# A nanobody against a phosphomevalonate dehydratase small subunit-like domain

A glycine, with no side chain to shield its backbone, offers a hydrogen bond to the nanobody studied here. It lies in a strand of the target, a phosphomevalonate dehydratase small subunit-like domain-containing protein from Alphaproteobacteria. Every structure and effect on binding described below comes from computation, not experiment.

Target sequence: MTEGSRWSARALVRGLAEGPAMVSGTALSFLGDLDIRTGRVVGASSDLAGRVVAGRVLVLPETRGSAGAWRFLYQLKVHGTHPAALVLRTLPDPSVVQGAILSEVPVVMPSDAGFWDAIRDGEILRVDGDAACVAQNSNG

Starting nanobody, numbered sequentially: QVQLQESGGGLVQAGGSLRLSCAASGSLSKYPIVGWYRQAPGKQREFVAISLPLATDYAGSVKGRFTISRDNAKNTVYLQMNSLEPEDTAVYYCNVSRGSLFYWGQGTQVTVSA

Backbone model:
């Protein structure tokens, strides 16, 4: 059991997921920033450029998307390249929520400012959209 | 449920190489995502490498030096570690996942001396 911290969060999409955090200071667009077949970030303006989102807990300040974002998220799921969960600072576009529901990707928004100071890229996170929380996991 | 057991760790001089193996107790082909993680003394476990059918990714500190691979016929995940540095010293864990299933190995110690 992890000895790490636990933070309350607003749950937008239910579910349980665990994976290594991928922490970004830039927005991510599901319409334009990802290669669906590989899960690799191809958007040049993203600080995640070149990285693979598959199985990661994406920790983002915001997502960018339009009415079509759900299709791209679902296509990631079909290819098995989708993230394990989304952890967002700001409220995402409804199309992103719709896509996450269809793809069974939990989405939470931590309400505790301490989370944003504590999280480090690569650390294992457990996202619990049912209990509305995020926790660090040091050994699984 | 799958069980994972790492091996191949040990003491190595800086600049040397090691190959870690991770044996799975069941069919590895059920888990499209495999990875390696490490935990140095006093630190949190951190990401090292991930592999899926069409892509791999690495932590920046190991990119170009480490290579993840898998052999489904042998139910084994590998991490080839070249040009080792003292800061690579850690317990290394393999991991496999599919959807919400996420399983850890027991760990193997790697120690890199100057």

That glycine, target G122, pairs with the backbone of binder F47. The framework residues F47, Y37 and W104 cover target P20 and I124 between them. CDR2 lies along the target's loops, while CDR3 reaches its strand at E18. Each candidate is compared with the parent sequence, the best design so far.

## R98K+G99R

Neither R98 nor G99, both in the binder's CDR3, touches the target steadily. We would expect this candidate to bind more weakly than the parent sequence, which is retained. No reliable pose emerges, so contacts cannot explain the loss.

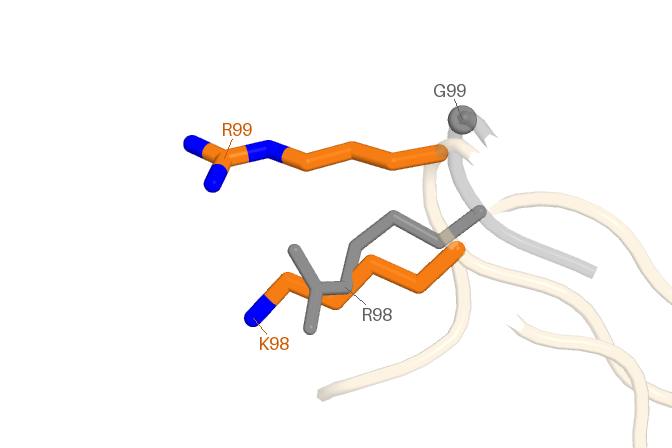
Binder mutations R98K and G99R have no target residue near enough to draw; close-ups show old side chains in gray, new ones in orange and target residues in blue. Each close-up shows one of several predicted models, with close polar atoms joined by dashes; the description keeps to bonds found in a majority of the models.

## L54T+D57Y

In CDR2, L54 rests against target R37, while D57 contacts target R51 and V52 and hydrogen-bonds to the V52 backbone. The pair seems to hurt predicted binding severely and is discarded. Its placement is uncertain, but exchanging a compact carboxylate for an aromatic ring could disrupt that bond, and threonine offers less nonpolar surface than leucine.

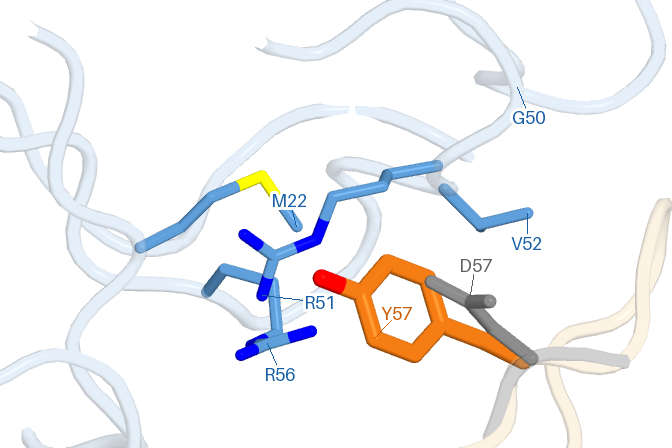
D57Y, overlaid on the earlier design's pose, with target M22, G50, R51, V52 and R56.

## I50V+F102N

Binder I50 in CDR2 only grazes target A54, and F102 in CDR3 lies against target E18 and G19. The candidate underperforms the parent sequence in the prediction and is set aside. It has no dependable pose. Both mutations remove nonpolar surface, which may leave the target less well covered.

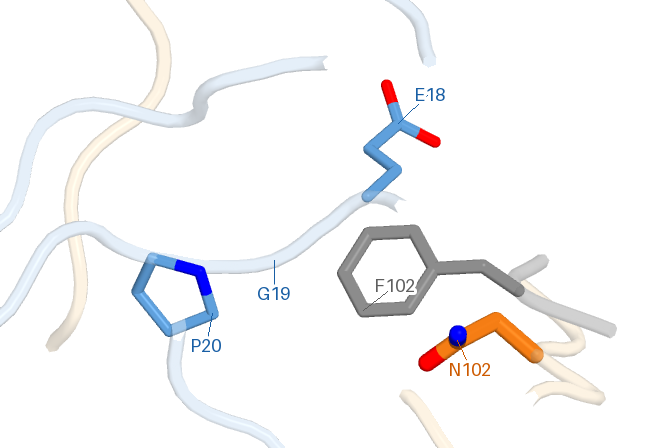
F102N with target E18, G19 and P20.

## P32N+G99R

Binder P32 in CDR1, like G99, has no stable contact with the target. This candidate is predicted to bind far better and becomes the parent sequence. N32 now hydrogen-bonds to the backbone of target G80, using an amide that proline lacks, while R99 makes no lasting contact. The new bond is a plausible source of the gain, although the two mutations are not separated.

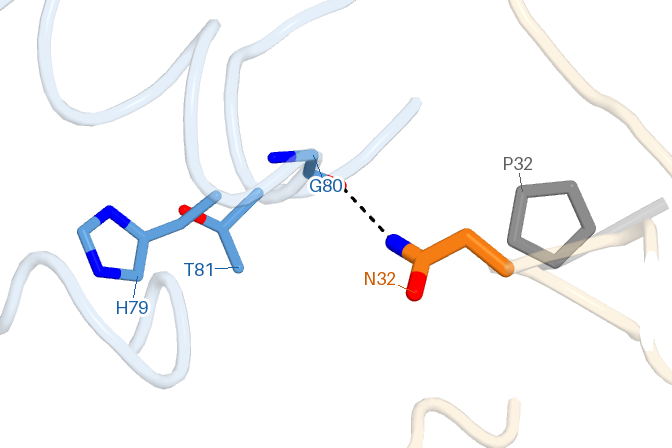
P32N with target H79, G80 and T81.

## I33W+F102L

I33 in CDR1 now sits against target A54, and binder F102 against target E18. In the modelled complex, this candidate binds less favorably than the parent sequence and is not kept.

W33 contacts target G55, while L102 touches target E18 and I124 and hydrogen-bonds to E18 through its own backbone. Binder S100 also pairs with the E18 backbone, and L101 meets target L16 and E18. However, binder N32 loses its bond to G80, and binder Q44 leaves target E123. The bulky tryptophan may displace CDR1, at a cost that the added contacts do not repay.

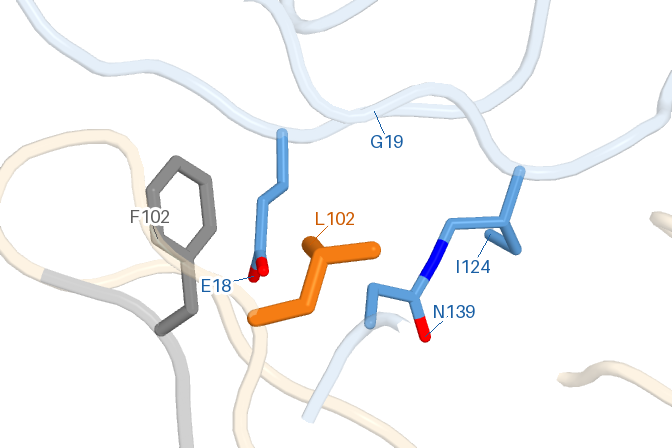
F102L with target E18, G19, I124 and N139.

## I33E+F102Y

The same binder positions, facing target A54 and E18, now receive polar groups. We would expect much weaker binding, so the parent sequence stands. No trustworthy pose is available, but a charged glutamate is probably a poor neighbor for alanine's methyl group, and the tyrosine hydroxyl may lack a partner.

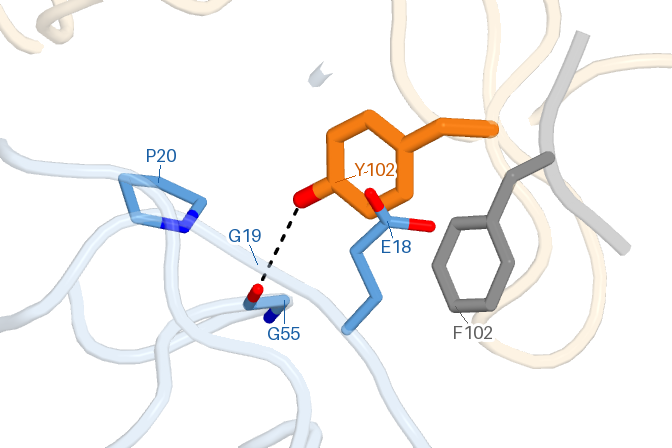
F102Y with target E18, G19, P20 and G55.

## L52H+F102N

Binder L52 in CDR2 leans on target A54, and F102 on target E18. These mutations appear highly damaging to predicted binding and are not carried forward. The complex is poorly defined. Both changes put polar groups where nonpolar side chains meet the target, possibly shedding water without a compensating bond.

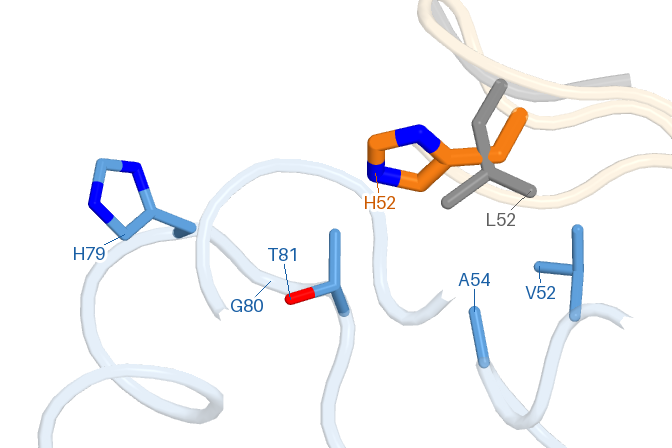
L52H with target V52, A54, H79, G80 and T81.

## N32P+S97T+S100G

This candidate restores proline in place of N32, the partner of target G80, and alters two CDR3 serines without steady contacts. Its computed binding falls short of the parent sequence's, and N32 stays. P32 and T97 make no stable contact, and G100 only brushes target A17 and E18. Because R99 is still present, the result supports a role for the N32 bond, though the CDR3 changes could contribute.

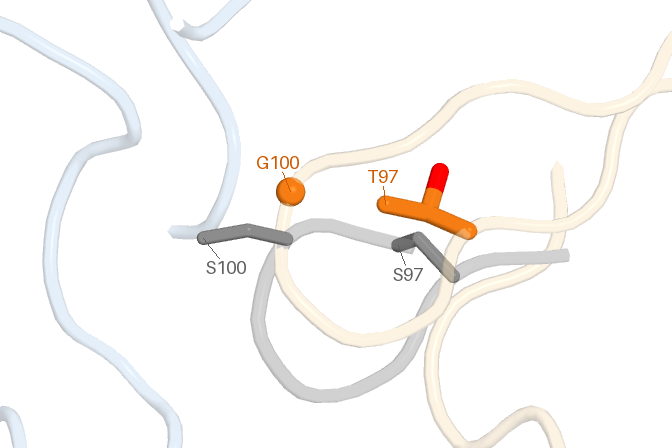
S100G and S97T, with no target residue close enough to draw.

## I50A+D57Q

Binder I50 now touches target V52, the residue whose backbone bonds to binder D57. The candidate is dropped, with far poorer predicted binding. No convincing pose results. Alanine would reduce the nonpolar contact, while glutamine, longer than aspartate and uncharged, may miss the hydrogen bond.

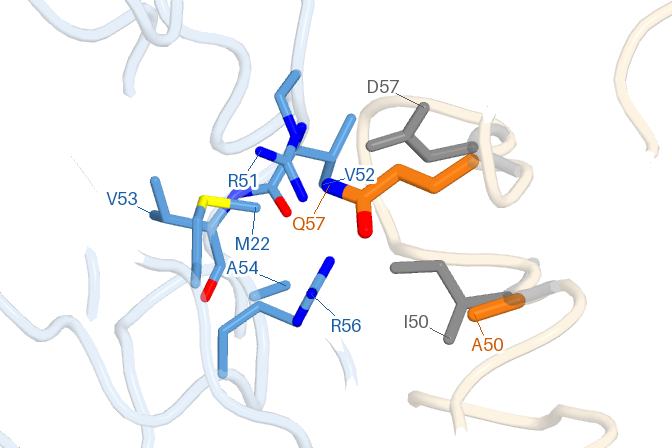
D57Q and I50A, overlaid on the earlier design's pose, with target M22, R51, V52, V53, A54 and R56.

## N32S+D57L

Both original side chains bond to target backbone, N32 at G80 and D57 at V52. As modelled, the candidate binds much less favorably and is rejected. Its pose is unresolved, but leucine's side chain cannot form hydrogen bonds and serine may be too short, so both anchors could be lost.

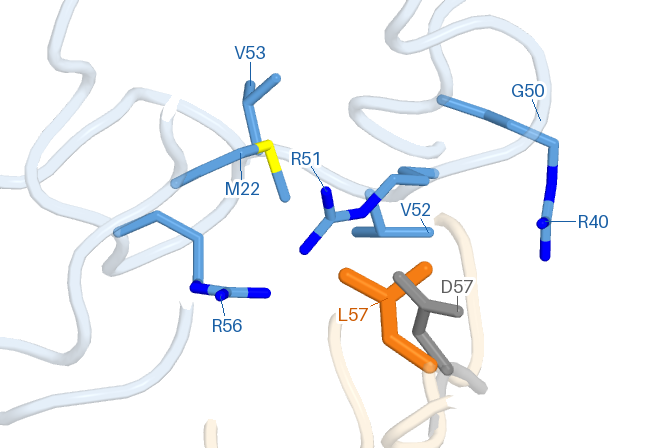
D57L, overlaid on the earlier design's pose, with target M22, R40, G50, R51, V52, V53 and R56.

## L52F+D57Q

Within CDR2, L52 contacts target A54, and D57 holds target R51 and V52. The expectation is far weaker binding, leaving the parent sequence unchanged. Again there is no reliable pose. Phenylalanine preserves nonpolar character but may be too large, and glutamine gives up a negative charge beside an arginine-rich surface.

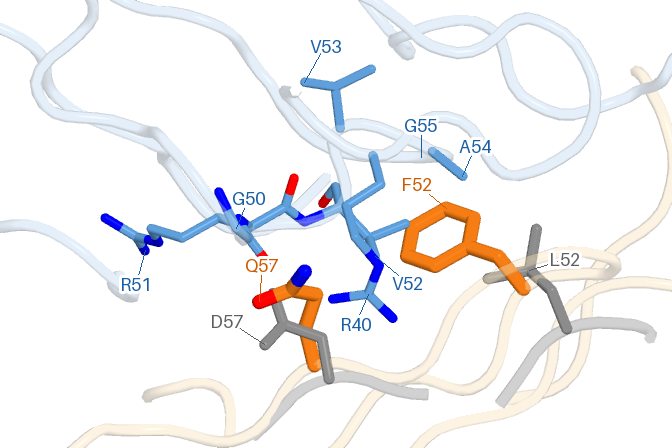
L52F and D57Q, overlaid on the earlier design's pose, with target R40, G50, R51, V52, V53, A54 and G55.

## S29A+R98K+S100G

Binder S29 in CDR1 and R98 and S100 in CDR3 all lack persistent target contacts. Together the mutations seem to help predicted binding, and the candidate becomes the parent sequence. None of the new residues gains a steady contact, so the cause is unclear. R98K and S100G each appeared in a weaker candidate earlier, which shows how little a combined result says about one mutation.

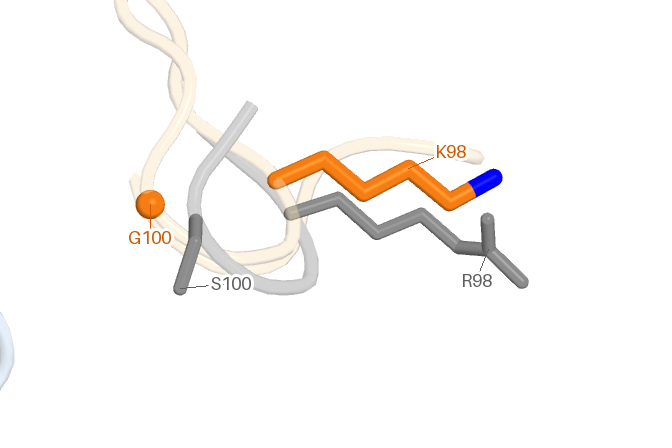
S100G and R98K, with no target residue near enough to show.

## L52Y+L54V

Binder L52 rests on target A54, while binder L54 now only skims target R37 and T38. The prediction places this candidate far below the parent sequence, and it is abandoned without a dependable pose. Histidine, phenylalanine and tyrosine at binder position 52 have all accompanied large losses, suggesting that rings fit poorly there, although none is tested alone.

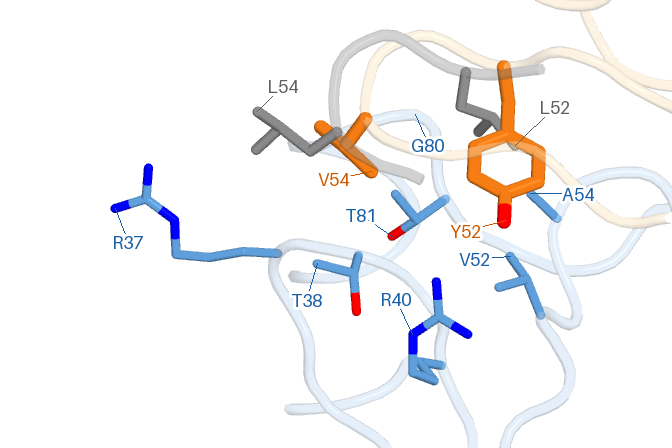
L52Y and L54V with target R37, T38, R40, V52, A54, G80 and T81.

## T56S+S97V

T56 in CDR2 hydrogen-bonds through its backbone to target R40, whereas S97 in CDR3 has no regular partner. Predicted binding improves, making this the new parent sequence. S56 keeps the bond, and V97 makes no steady contact. Binder L54 settles against target R37 and L101 against target L16 and E18, while binder Q44 and I50 lose target E123 and V52, respectively. The benefit may therefore come indirectly, through repositioned loops.

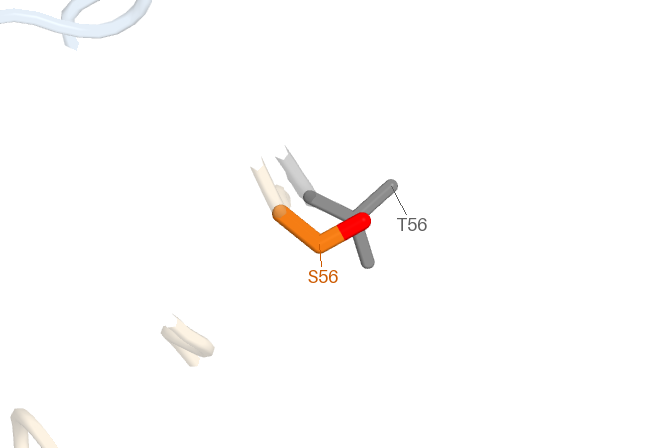
T56S, with no target residue within drawing range.

## S56R+G100Y

In this parent sequence, binder S56 bonds through its backbone to target R40, and G100 pairs with the backbone of target E18. The modelled candidate binds far less favorably and is not adopted.

Both backbone bonds survive. Y100 adds contacts with target A17, H82 and A84, including a hydrogen bond to H82, and binder F102 reaches target P20. Yet binder L101 loses contact with E18, and F102 loses its backbone bond to that residue. The tyrosine may shift CDR3, and the new arginine may be repelled by target R40.

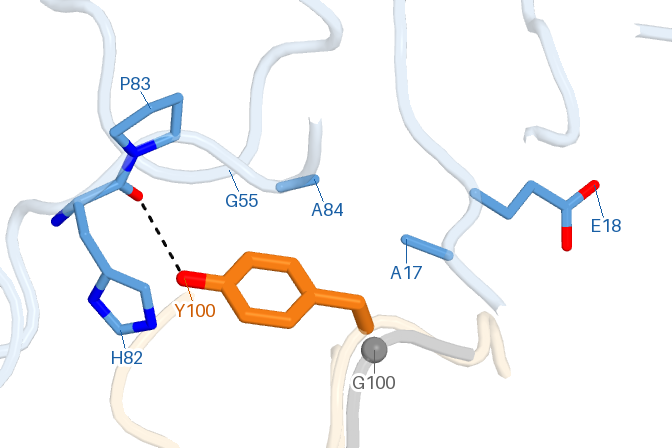
G100Y with target A17, E18, G55, H82, P83 and A84.

## The final design

The best design combines S29A+P32N+T56S+S97V+R98K+G99R+S100G. It is predicted to bind far better than the starting nanobody, with a confidently modelled interface.

Final sequence: QVQLQESGGGLVQAGGSLRLSCAASGSLAKYNIVGWYRQAPGKQREFVAISLPLASDYAGSVKGRFTISRDNAKNTVYLQMNSLEPEDTAVYYCNVVKRGLFYWGQGTQVTVSA

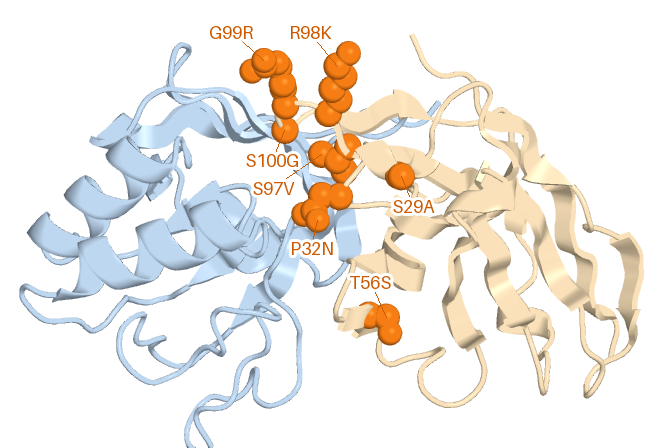
The final complex, with the target in pale blue, the binder in pale orange and side chains that differ from the start as orange spheres.

## What the target wants from a binder

The predictions favor an aromatic framework surface, with binder Y37, F47 and W104 covering target P20 and I124 and F47 bonding to target G122. These binder positions were never varied, so their role is inferred from contacts.

On the target's loops, the favored designs carry short polar side chains that reach backbone: binder N32 for G80 and D57 for V52. Leucines at binder positions 52 and 54 cover target A54 and R37, and a small serine at 56 accompanies the backbone bond to target R40. In CDR3, the predictions favor G100, L101 and F102 along the target strand, with backbone bonds to E18 and nonpolar contact from L16 to G19.

The predictions disfavor candidates that replace binder D57 or F102, shorten I50 or L54, put a ring at 52, introduce bulk or charge at 33, or combine R56 with Y100. Each warning rests on combined mutations. Extra contacts do not ensure better predicted binding, particularly when an existing hydrogen bond is lost.